# Binder design notes: PTS Lac IIA from *Bombilactobacillus mellis*

The binder covers a mostly helical surface on PTS Lac IIA, a protein from the bacterial machinery that takes up lactose. The middle of this surface is greasy, and its edges carry acidic, basic and polar side chains. The binder is an 80-residue minibinder that docks with its first and third helices. Both structures and outcomes here are computed, not measured, so experiments might disagree with them.

Target sequence (possibly one domain of the protein): MEETQLMQIIAQSGTAQSLCQEALNCFQQQQLETGLNKVHQAQTCLKAAQKVHGELLQEFAQENSTETNLLLIHAEDHLTAAETIYALMDNFKVIYQQLEGKK

Starting binder: SIKLEFLAEVERIHDEANQRVMREGAEAARDIEDAMVRDMDELYEERKDEADEEAERFFELMFDVFEEAFEERIELEEAQ

On the target, Met7, Ile10 and Ala11 formed the greasy centre. Glu3, Glu22 and Glu67 supplied negative charge, Lys38 supplied positive charge, and Asn37 sat at the far edge. In the starting binder, Phe58, Leu61, Met62, Val65 and Phe66 of helix 3 covered the centre, while Lys3, Arg73 and Glu77 paired with charges around it.

Each candidate below was built on the template, meaning the best design so far. A candidate replaced the template only when it was predicted to bind better.

## L61K

Following L61K, the target was predicted to be bound far worse than by the template. Leu61, in helix 3 of the binder, had packed against the target's Glu3, Thr4 and Met7. With lysine there, the model no longer found a docking it could trust, so no new contacts can be described. A likely reason is that a charged side chain is a poor replacement for a greasy one beside Met7, even with Glu3 nearby.

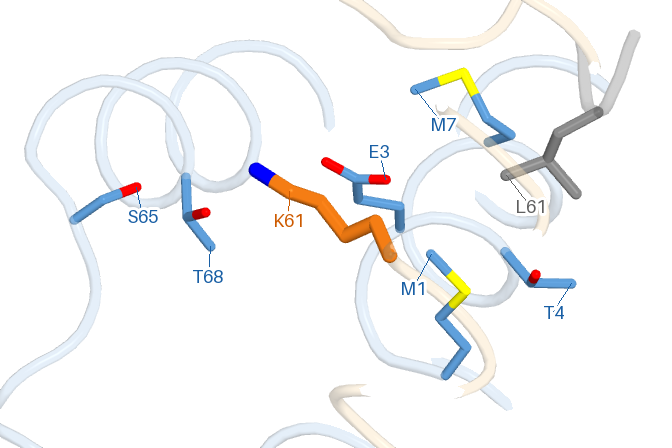
L61K in close-up, old side chain gray, new one orange and target residues Met1, Glu3, Thr4, Met7, Ser65 and Thr68 blue, with the variant laid onto the earlier design's pose. Here and below, any dashes link polar atoms that lie close in one sampled model; some don't hold up in repeat predictions, and the text doesn't count them.

## F66N and A69Q

Relative to the template, F66N and A69Q together made the candidate a far poorer binder of the target, by prediction. Both positions lie in helix 3. Phe66 had covered the target's Ile10 and Ala11, and Ala69 had also rested on Ala11. The variant's docking was too uncertain to read. Asparagine is smaller and more polar than phenylalanine, which probably suits Ile10 poorly, but the pair cannot be separated.

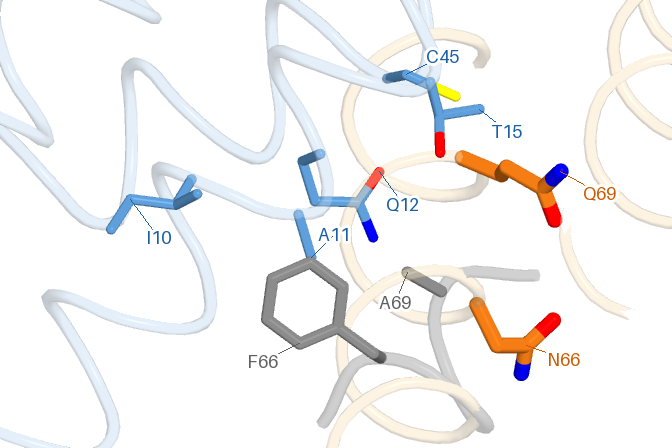
F66N and A69Q near target residues Ile10, Ala11, Gln12, Thr15 and Cys45, with the variant laid onto the earlier design's pose.

## V65L

With V65L installed, the candidate was predicted to prove a far inferior binder. Val65, in helix 3, had packed on the target's Met7 and Gln8. Leucine is just as greasy, yet the model lost its confidence in how the two proteins fit together. Leucine is also larger, so the space at this position may be tight.

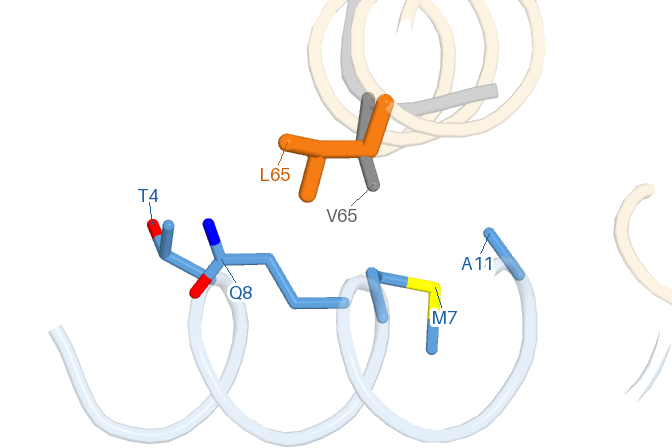
V65L near target residues Thr4, Met7, Gln8 and Ala11.

## F58I and E77T

The predicted binding call for F58I with E77T against the target was a large loss. Phe58 had packed on the target's Glu3, Met7 and Leu71. Further along helix 3, Glu77 had formed a salt bridge with the target's Lys38, despite lying close to the like-charged Glu22. No reliable placement came out for the variant. Threonine has no charge to offer Lys38, which may have contributed, but the share of each substitution is unknown.

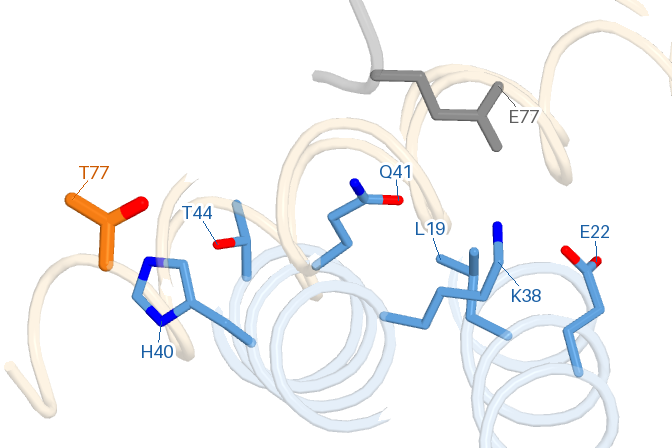
E77T near target residues Leu19, Glu22, Lys38, His40, Gln41 and Thr44, with the variant laid onto the earlier design's pose.

## N18T and F66T

Relative to the template, the candidate with N18T and F66T was predicted to bind far worse. Asn18, in helix 1, had touched the target's Ser18, while Phe66 had covered Ile10 and Ala11. The model could not place this variant with any certainty. Threonine is much smaller than phenylalanine and probably left the greasy centre less well covered, though N18T may also have played a part.

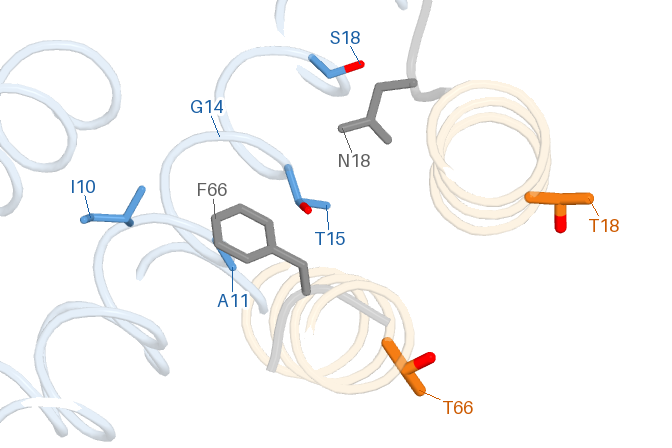
F66T and N18T near target residues Ile10, Ala11, Gly14, Thr15 and Ser18, with the variant laid onto the earlier design's pose.

## M22R

The predicted affinity conferred by M22R exceeded that of the template, and this candidate became the new template. Met22, in helix 1, had packed on the target's Gln21 and Glu22. Arg22 kept both contacts and added a hydrogen bond to Gln21. Elsewhere, the binder's Arg57 gained a salt bridge with the target's Glu3. A positive charge probably suits the neighbourhood of Glu22 better than a neutral methionine does.

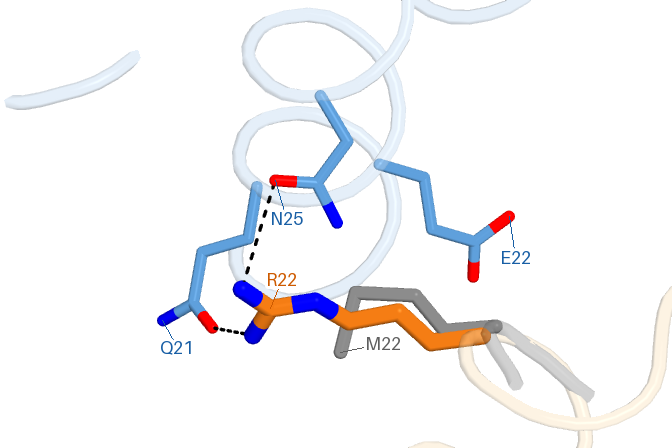
M22R near target residues Gln21, Glu22 and Asn25.

## H14S and A69P

Following H14S and A69P, the target was predicted to be bound far worse than by the template. His14 in helix 1 and Ala69 in helix 3 had both packed on the target's Ala11. The variant gave no dependable complex to inspect. Proline fits poorly in the middle of a helix, which may have contributed, but the effect of H14S was not isolated.

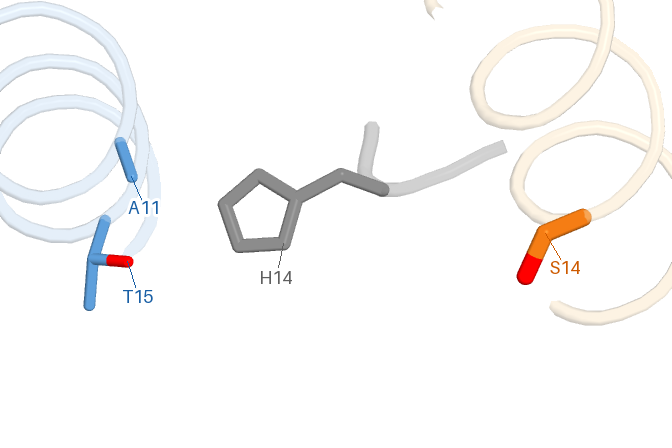
H14S near target residues Ala11 and Thr15, with the variant laid onto the earlier design's pose.

## V65S

Relative to the template, V65S made the candidate a far poorer binder of the target, by prediction. The binder moved on the target's surface. Val65 had packed on Met7 and Gln8, whereas Ser65 came only marginally near the target's Tyr96. The binder's Lys3 lost its salt bridge with Glu67, and Leu7 and Glu11 both lost their packing on Ile10. Serine is smaller and more polar than valine, so it probably anchored the greasy centre less well.

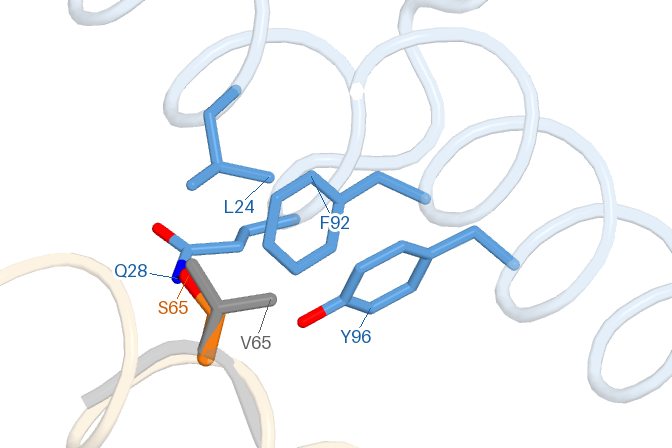
V65S near target residues Leu24, Gln28, Phe92 and Tyr96, with the old binder laid onto the new pose.

## M62W and Q80L

With M62W and Q80L installed, the candidate was predicted to prove a far inferior binder. Trp62, in helix 3, still packed on the target's Met7, as Met62 had. At the chain's end, Gln80 had only grazed Asn37 and Gln41, while Leu80 packed on Asn37. Two contacts disappeared elsewhere: Arg57's salt bridge with Glu3 and Phe58's packing on Leu71. Tryptophan's bulk may have been hard to accommodate, but the two substitutions were not tested apart.

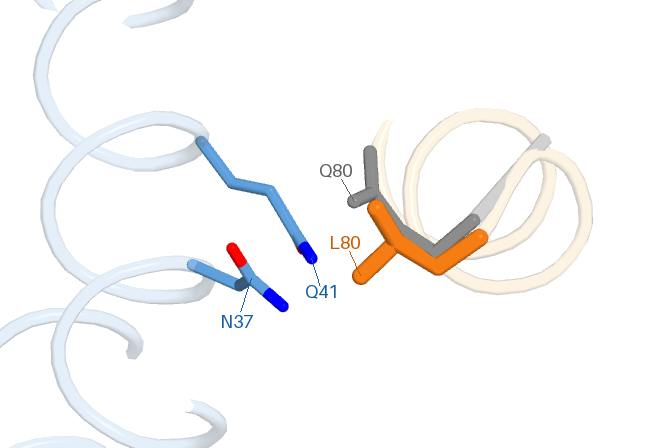
Q80L near target residues Asn37 and Gln41.

## M62L

The predicted binding call for M62L against the target was a gain, and the candidate became the new template. Leu62 packed on the target's Met7, just as Met62 had. The only other recorded change was a loss, the salt bridge between the binder's Arg57 and the target's Glu3. The contacts therefore do not explain the improvement.

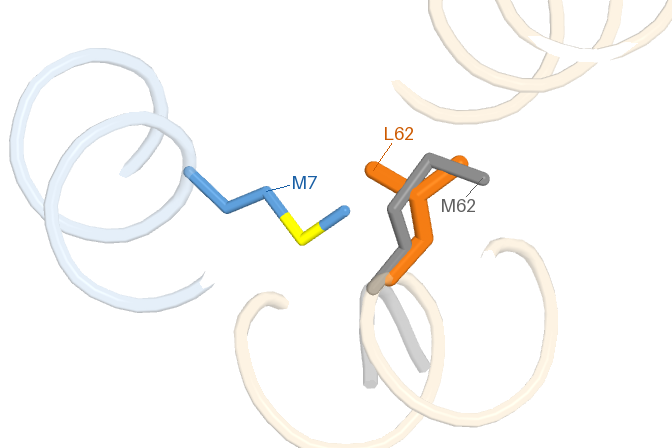
M62L near target residue Met7.

## F66V and Q80F

Relative to the template, the candidate with F66V and Q80F was predicted to bind far worse. Phe66 had packed on the target's Ile10 and Ala11, but Val66 held no lasting contact. Gln80 had hydrogen-bonded to Asn37 and packed on it, while Phe80 only brushed Gln41. Phe58 also lost its packing on Leu71. Valine is greasy but much smaller than phenylalanine, which probably explains the lost contact at position 66, though not necessarily the whole outcome.

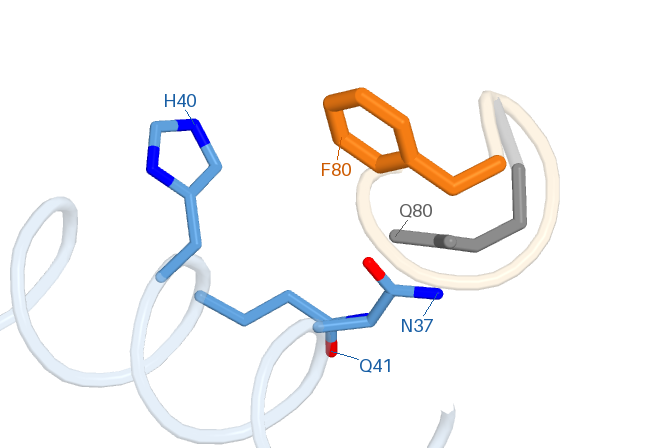
Q80F near target residues Asn37, His40 and Gln41.

## E53P

The predicted affinity conferred by E53P roughly equalled that of the template, which was kept. Position 53, in helix 3, made no lasting contact with the target before or after the substitution. Elsewhere, the binder's Arg57 gained a salt bridge with Glu3, and Glu72 lost its hydrogen bond to Gln12. These changes may have offset each other, but the contacts cannot settle that.

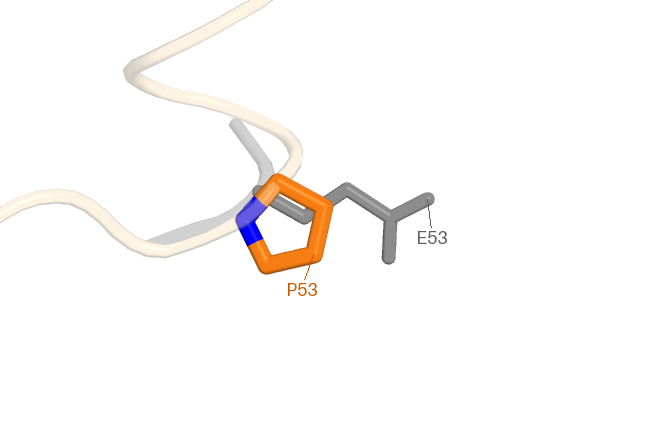
E53P, with no target residue close enough to be drawn.

## H14L and R73H

Following H14L and R73H, the target was predicted to be bound far worse than by the template. His14 had packed on the target's Ala11. Arg73, in helix 3, had packed on Thr15 and formed a salt bridge with Glu22, although it also lay near the like-charged Lys38. The model offered no trustworthy arrangement for the variant. Histidine is usually a weaker positive charge than arginine, so it may have served Glu22 poorly, but H14L could equally have mattered.

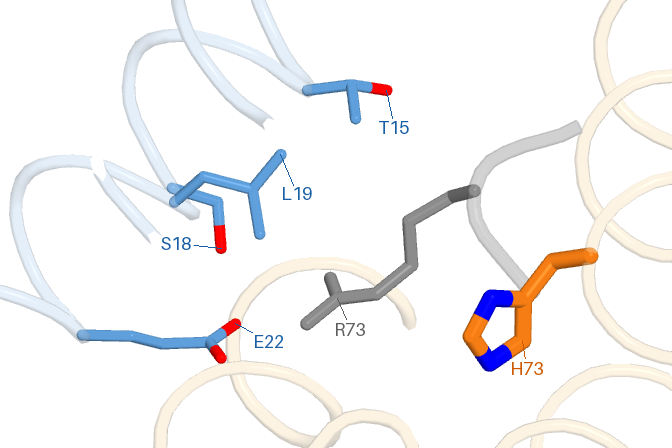
R73H near target residues Thr15, Ser18, Leu19 and Glu22, with the variant laid onto the earlier design's pose.

## N18Q

Relative to the template, N18Q made the candidate a roughly equivalent binder of the target, by prediction, so the template stayed. Asn18, in helix 1, had packed on the target's Ser18. Gln18 kept that contact and added a hydrogen bond to Thr15, while His14 lost its packing on Ala11. Glutamine is polar like asparagine but longer, which probably let it reach the extra partner.

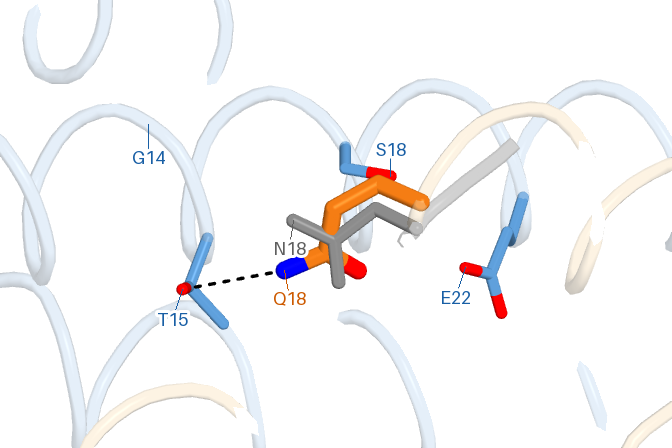
N18Q near target residues Gly14, Thr15, Ser18 and Glu22.

## E72A

With E72A installed, the candidate was predicted to prove a far inferior binder. Glu72, in helix 3, had hydrogen-bonded to the target's Gln12. The variant docked in a different way, leaving Ala72 at the margin of Ile95 and Leu99. Alanine's side chain cannot form a hydrogen bond, but that is not a full explanation, because E53P lost the same contact with little predicted effect.

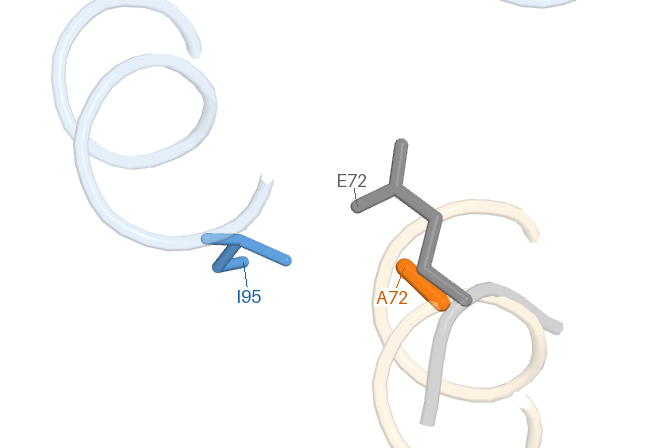
E72A near target residue Ile95, with the old binder laid onto the new pose.

## L4F and H14F

The predicted binding call for L4F with H14F against the target was a gain, and the candidate became the new template. Both positions are in helix 1. Leu4 had packed on the target's Leu71, and Phe4 extended that contact to Glu67 and Leu70. Phe14 packed on Ala11, as His14 had. The binder's Ser1 lost its hydrogen bond to Glu67. Phenylalanine's larger greasy surface probably helped at position 4, but the credit cannot be divided.

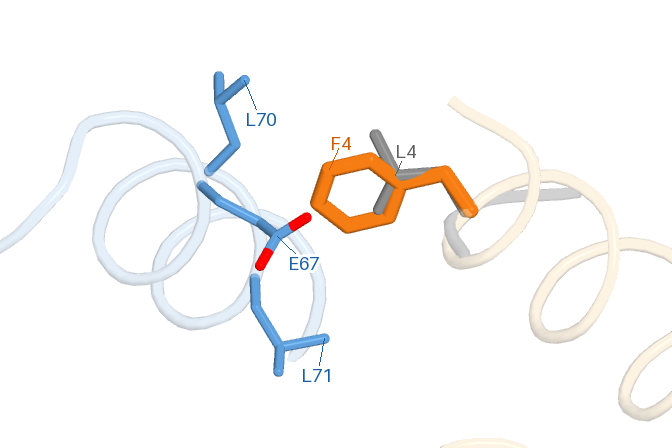
L4F near target residues Glu67, Leu70 and Leu71.

## K3G

Relative to the template, the candidate with K3G was predicted to bind far worse. Lys3, near the start of helix 1, had formed salt bridges with the target's Glu3 and Glu67 and had packed on Glu67. No convincing complex emerged with glycine. Glycine has no side chain to carry a charge, so the two acidic residues probably lost their partner.

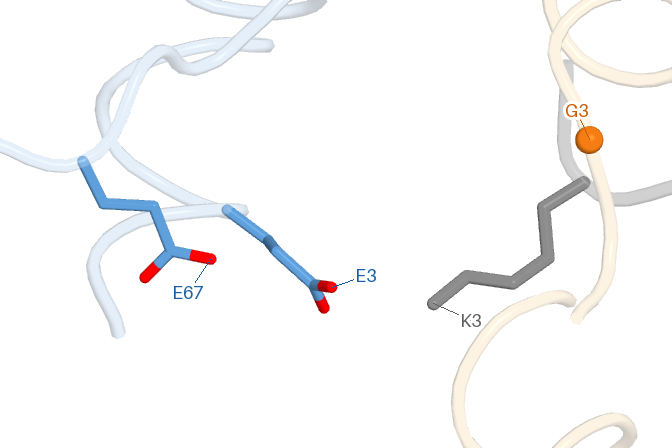
K3G near target residues Glu3 and Glu67.

## Final design

The best design was the template left standing after K3G. It carried M22R, M62L, L4F and H14F, and was predicted to bind far better than the starting binder.

Final binder: SIKFEFLAEVERIFDEANQRVRREGAEAARDIEDAMVRDMDELYEERKDEADEEAERFFELLFDVFEEAFEERIELEEAQ

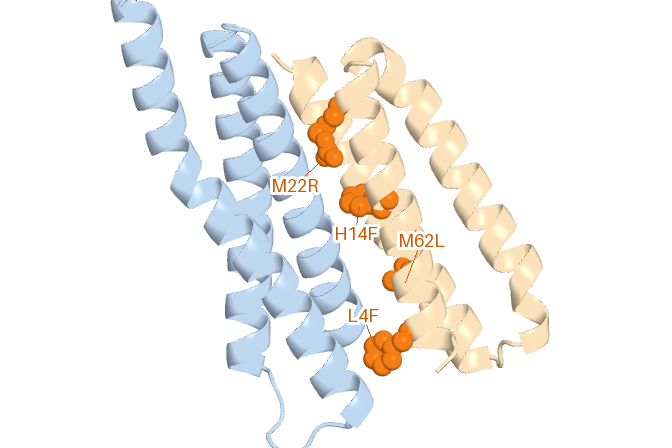
The whole final complex, target pale blue and binder pale orange, with the side chains that differ from the start shown as orange spheres.

## What this target wants from a binder

The predictions favor a greasy core set between well-matched charges. Around the target's Met7, Ile10 and Ala11, they favor leucine at binder positions 61 and 62, valine at 65 and phenylalanine at 66. Position 65 looked especially strict, since both a larger and a smaller side chain were predicted to be far worse. Every replacement of Phe66 did badly, but always alongside another substitution, so the case for keeping it is strong rather than proven. Phenylalanine at 4 and 14 is favored as a pair. Phe58 is best kept, although its only test was also a shared one.

Around the core, the predictions favor lysine at 3, facing Glu3 and Glu67, and arginine at 22, beside Gln21 and Glu22. Arg73 and Glu77 matched Glu22 and Lys38, and are worth keeping with less certainty because both were tested only in pairs. Glu72 also appears important, for reasons its hydrogen bond to Gln12 does not fully explain. Position 18 accepted either asparagine or glutamine.

The predictions advise against a charge at 61 and the loss of the charged side chain at 3. Changes to Ala69 and Gln80 appeared only in candidates that fared far worse, always with a partner, so caution is sensible there. One possible weakness remains untested: the binder's Glu54 lies close to the like-charged Glu3 and Glu67.